The starting design was a helical minibinder of 94 residues, modelled against a helicase ATP-binding domain-containing protein.

Target sequence: MNAIDKNPSPRLRQQRAAIDGAMSRDRGRLLGMLSRCQAKPQDAALAATFEQALQASVQRRQVRAQQQPSITLDPQLPIAREADAIIELIRDHQVVVIAGETGSGKTTQLPKLCLAAGRGQAGMIGCTQPRRIAARAVASRVAQELQSELGQLVGFQVRFNDKVSDDSRIKFMTDGILLAEIASDRWLSNYDTIIVDEAHERSLNIDFLLGYLKQLLRKRPDLKLIVTSATIDTERFAQHFDNAPVISVEGRTFPVEVHHPPGCARRRADLPAWRT

Starting design: SDYIDEILDIIRRLLYYVFASGSGGFSEEETRKVIEELQKALREELIEALGFSEAEAEEIIEEIMQIFRVVKPFYPPDAIDDIADWILDRIVSR

The binder sat with its third and fourth helices against the target. On helix 3, I67, V70 and V71 covered a hydrophobic patch formed by target L179, I182, L204 and F208, with binder E63 and F74 at either end. On helix 4, W86 lay against target F208, and R90 formed a salt bridge with target D207. All structures and outcomes described here were computed, not measured. Each trial mutated the incumbent, the best binder design up to that point.

## Trial 1: positions 90 and 93

Mutating R to D at position 90 and S to E at position 93 greatly weakened the predicted interaction. Besides its salt bridge, R90 had rested on target L204, while S93 only grazed target R202. No reliable pose emerged, so loss of the arginine's contacts was only an inferred cause.

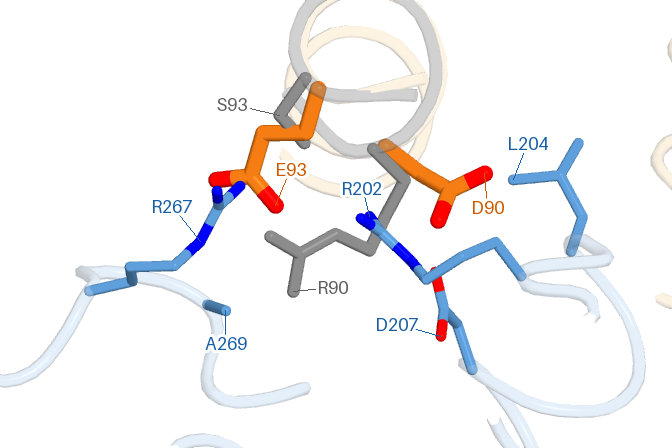
R to D at position 90 and S to E at position 93, overlaid on the earlier pose, with old side chains gray, new ones orange and target residues, including R202, L204 and D207, blue. Throughout, dashed lines are the polar contacts of just the one model drawn; only those that persist from model to model count as bonds in the text.

## Trial 2: positions 63 and 67

Relative to the incumbent, E to T at position 63 with I to V at position 67 made the modelled interaction much weaker. E63 had hydrogen-bonded to the backbone of target L204, and I67 had spanned target L204 and F208. The shorter replacements may have fallen short, although the variant could not be placed with confidence.

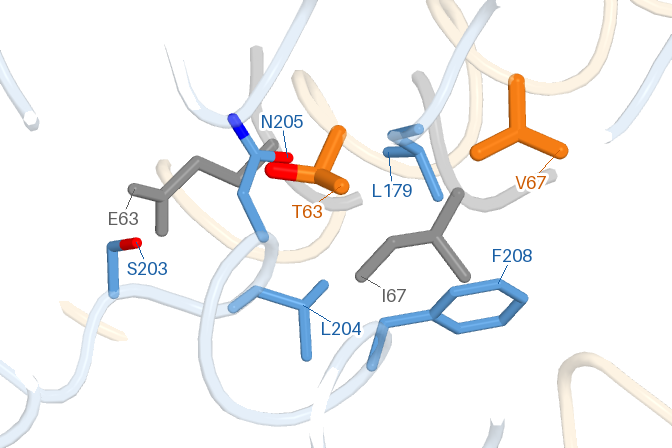
E to T at position 63 and I to V at position 67, near target L204, N205 and F208.

## Trial 3: positions 70 and 82

For V to L at position 70 with D to I at position 82, the prediction was far poorer binding, without a dependable pose. V70 had nestled among target L179, I182 and F208, and D82 had touched target P272. Leucine possibly crowded the hydrophobic patch, but the two effects could not be separated.

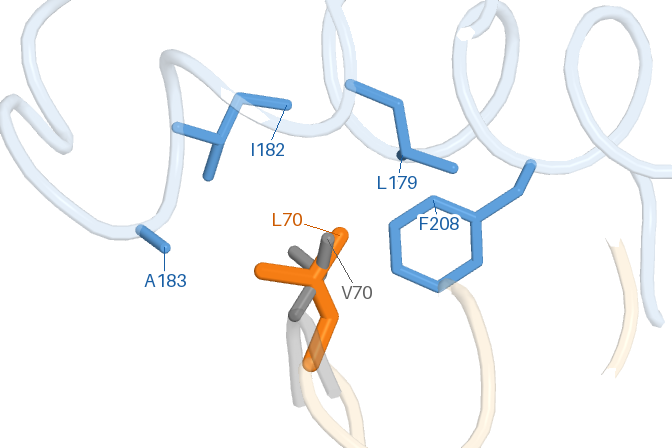
V to L at position 70, near target L179, I182 and F208.

## Trial 4: positions 63 and 74

The variant with E to Q at position 63 and F to H at position 74 was predicted to bind better and became the incumbent. Q63 kept the hydrogen bond to the backbone of target L204. H74 gave up phenylalanine's contact with target W274 but hydrogen-bonded to the backbone of target I182 and A183, which a phenyl ring cannot do. This may have outweighed hydrogen bonds lost by binder Y75 and W86, though removing the charge at position 63 could also have helped.

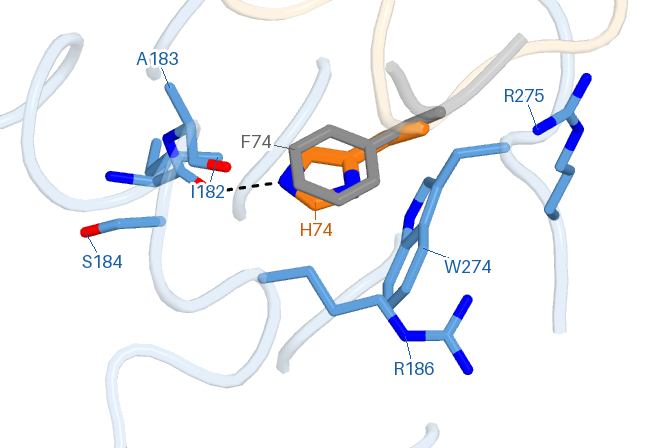
F to H at position 74, near target I182, A183 and R186.

## Trial 5: positions 60, 63, 67 and 90

Carrying I to L at positions 60 and 67, Q to L at position 63 and R to K at position 90, the binder was expected to bind far worse than the incumbent. All four original residues had touched target L204, I60 only faintly. No trustworthy pose remained. Leucine could not reproduce Q63's hydrogen bond, and keeping a positive charge at position 90 did not rescue the combination.

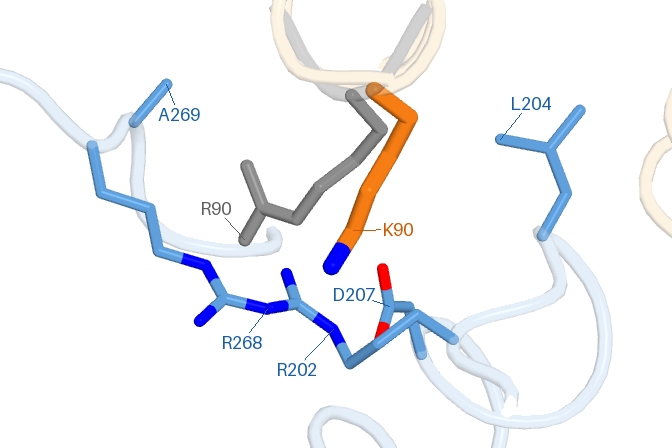
R to K at position 90, overlaid on the earlier pose near target L204 and D207.

## Trial 6: positions 86 and 90

Mutating W to M at position 86 and R to E at position 90 sharply weakened the computed interaction and left the pose uncertain. W86 had spread its broad ring over target D207, F208 and A269 to L271. Methionine probably covered less, while glutamate could not replace the salt bridge to target D207.

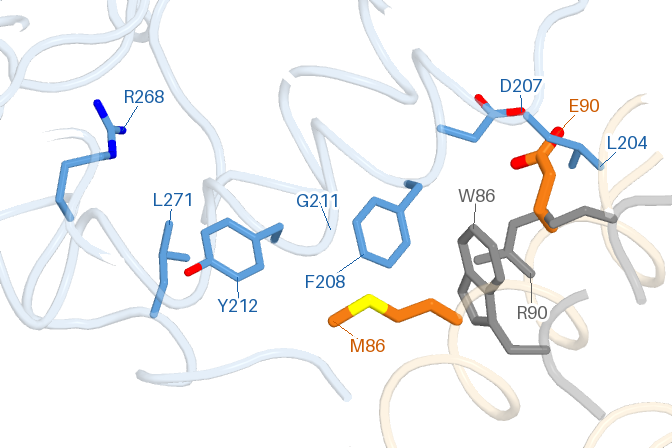
W to M at position 86 and R to E at position 90, near target D207, F208 and L271.

## Trial 7: positions 60, 70, 75 and 76

Relative to the incumbent, I to N at position 60, V to A at position 70, Y to R at position 75 and P to N at position 76 left predicted binding about the same. In a shifted pose, A70 kept target L179 and I182 but lost F208, and binder residues 75 and 76 made no lasting contact. New packing of N60 and W86 against target L204 may have compensated. The mutations were not kept.

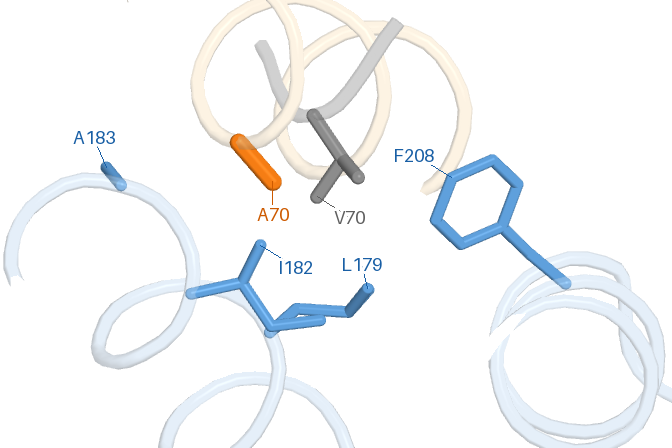
V to A at position 70, near target L179, I182 and F208.

## Trial 8: positions 60 and 75

For I to M at position 60 with Y to N at position 75, the prediction was poorer binding. Position 60 still only brushed target L204. Y75 had covered target F208 and P272 to W274, whereas N75 retained only W274, and the pose moved. Since trial 7 had tolerated losing this tyrosine, those contacts did not fully explain the decline.

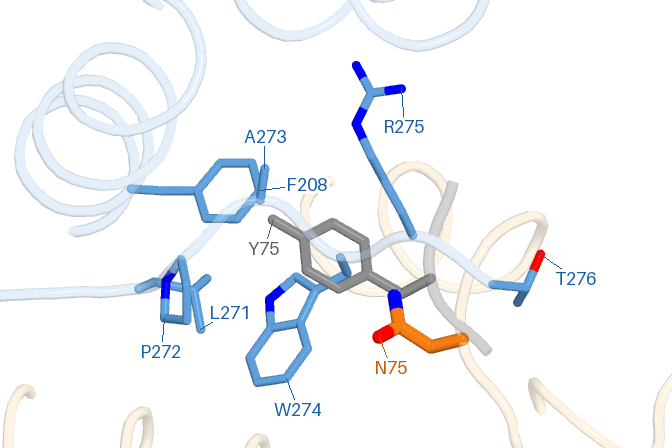
Y to N at position 75, near target F208, P272 and W274.

## Trial 9: positions 89 and 90

The variant with D to E at position 89 and R to W at position 90 was predicted to bind far worse, and no convincing complex emerged. D89 had merely skimmed target R267 to A269, so the likelier cause was losing R90's pairing with target D207.

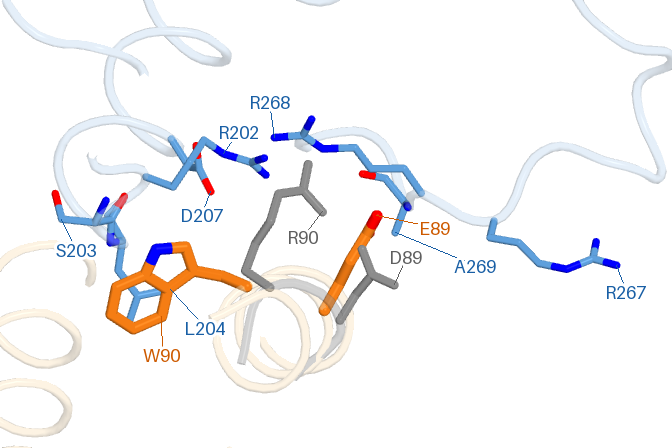
D to E at position 89 and R to W at position 90, overlaid on the earlier pose near target D207 and R268.

## Trial 10: positions 77 and 90

Carrying P to D at position 77 and R to F at position 90, the binder was expected to bind much more weakly, with no reliable placement. P77 had scarcely reached target R275. Phenylalanine, like tryptophan, presumably offered target L204 a hydrophobic surface but left target D207 without its partner.

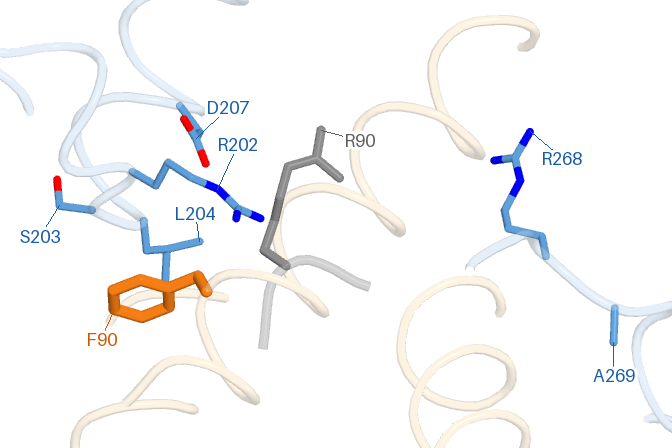
R to F at position 90, near target L204 and D207.

## Trial 11: positions 23 and 69

Mutating S to D at position 23 and R to A at position 69 strengthened the predicted interaction, and both mutations were carried forward. Before and after, loop position 23 made no persistent target contact, and position 69 on helix 3 only grazed target A183. The contacts did not explain the gain.

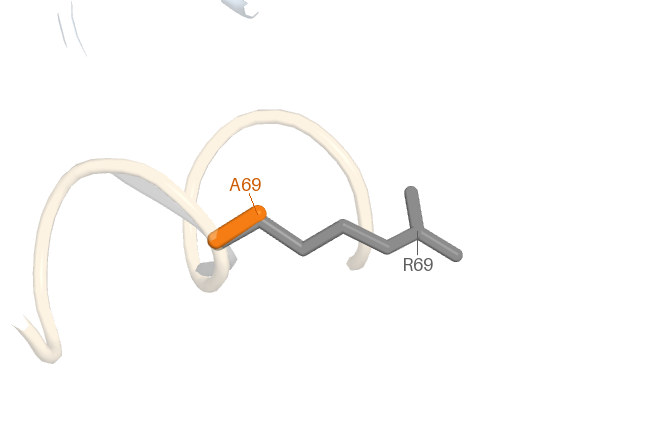
R to A at position 69, with no target residue close enough to draw.

## Trial 12: positions 62 and 70

Relative to the incumbent, E to Q at position 62 with V to I at position 70 made the modelled interaction far weaker and the pose unreliable. Glutamine lacked the charge for E62's salt bridge to target R159. Isoleucine, like leucine earlier, added bulk where V70 met target L179, I182 and F208. Either change could have been responsible.

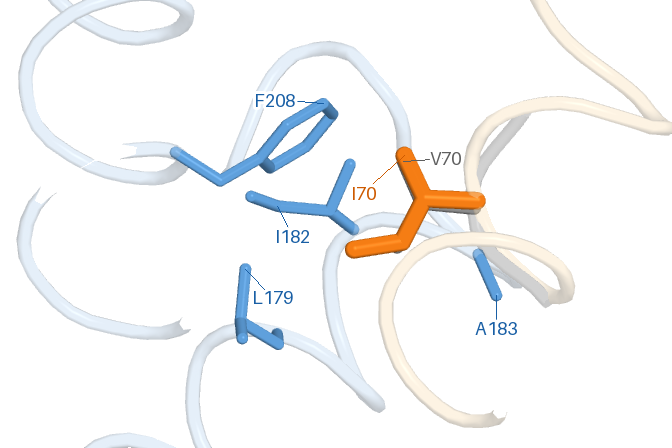
V to I at position 70, near target L179, I182 and F208.

## Trial 13: positions 83 and 90

For I to M at position 83 with R to Q at position 90, the prediction was much poorer binding. Position 83 exchanged target P272 for F208 and W274. Q90 still touched target L204 but lost the salt bridge to D207 and a hydrogen bond to the backbone of A269, suggesting that packing alone could not replace arginine.

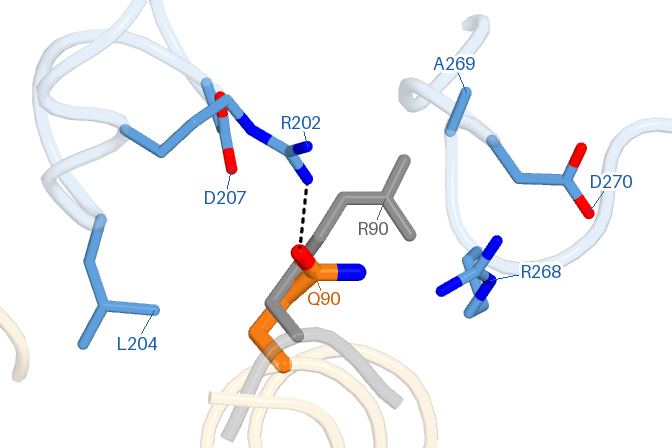
R to Q at position 90, near target L204, D207 and A269.

## Trial 14: positions 73 and 94

The variant with P to R at position 73 and R to Q at position 94 was predicted to bind better and became the incumbent. R73 kept proline's packing against target A183 and added a hydrogen bond to its backbone. The previously unengaged terminal residue, now Q94, bonded to the backbone of target R202, and binder W86 regained its bond to target A269. Removing proline may also have steadied helix 3.

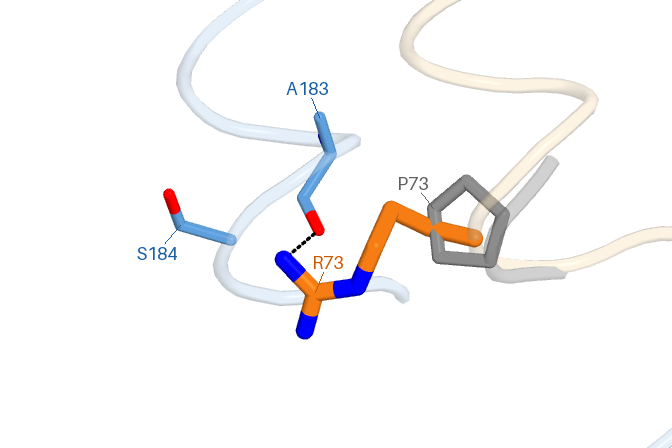
P to R at position 73, near target A183 and S184.

## Trial 15: positions 5, 66, 73 and 87

Carrying D to R at position 5, Q to Y at position 66, R to A at position 73 and I to L at position 87, the binder was expected to bind better than the incumbent. Y66 traded a hydrogen bond to target N205 for packing against G176, L179 and A180. L87 settled onto target L204, which isoleucine had only brushed, and position 5 remained unengaged. A73 still touched target A183, without the hydrogen bond. The added hydrophobic contact plausibly outweighed these lost bonds and contacts shed by binder Y75, D82 and W86.

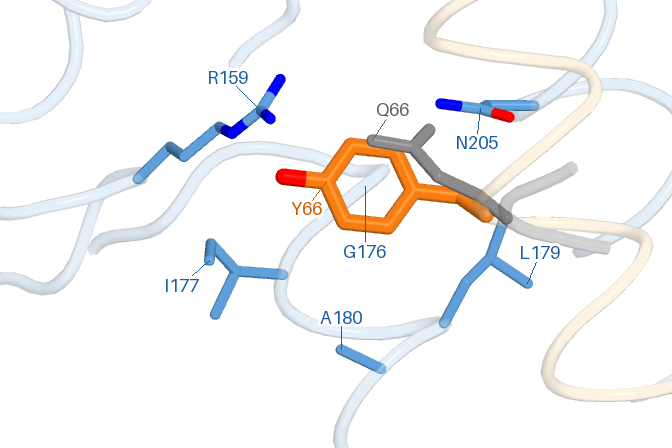
Q to Y at position 66, near target G176, L179 and A180.

## The resulting design

The trial 15 variant was the best overall, with far better predicted binding than the start. It combined the mutations of trials 4, 11, 14 and 15, with alanine superseding arginine at position 73.

Final design: SDYIREILDIIRRLLYYVFASGDGGFSEEETRKVIEELQKALREELIEALGFSEAEAEEIIEQIMYIFAVVKAHYPPDAIDDIADWLLDRIVSQ

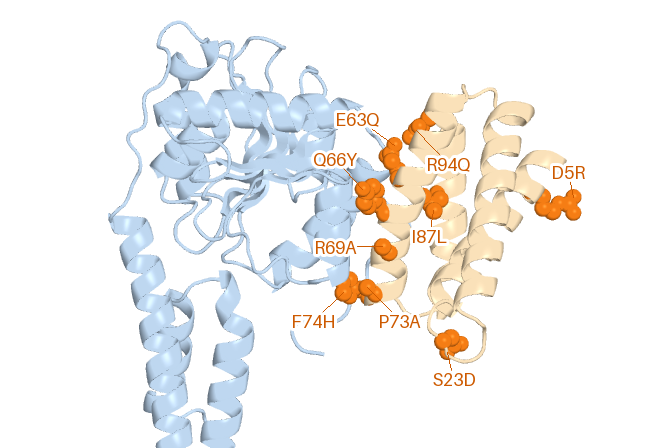
The final complex, with the target pale blue, the binder pale orange and side chains that differ from the start as orange spheres.

The predictions favored hydrophobic cover of target L179, I182, L204 and F208, supplied by binder Y66, I67, V70, V71, Y75, W86, L87 and I91. Around this core, they favored side chains able to hydrogen-bond to the target backbone, as Q63 and H74 did, together with an acid at position 62 facing target R132 and R159, and arginine at position 90 facing target D207.

The changes to avoid were replacing R90, enlarging V70, and altering I67 while putting threonine or leucine at position 63. Each accompanied a large predicted loss whenever it was tried, although no mutation was tested alone.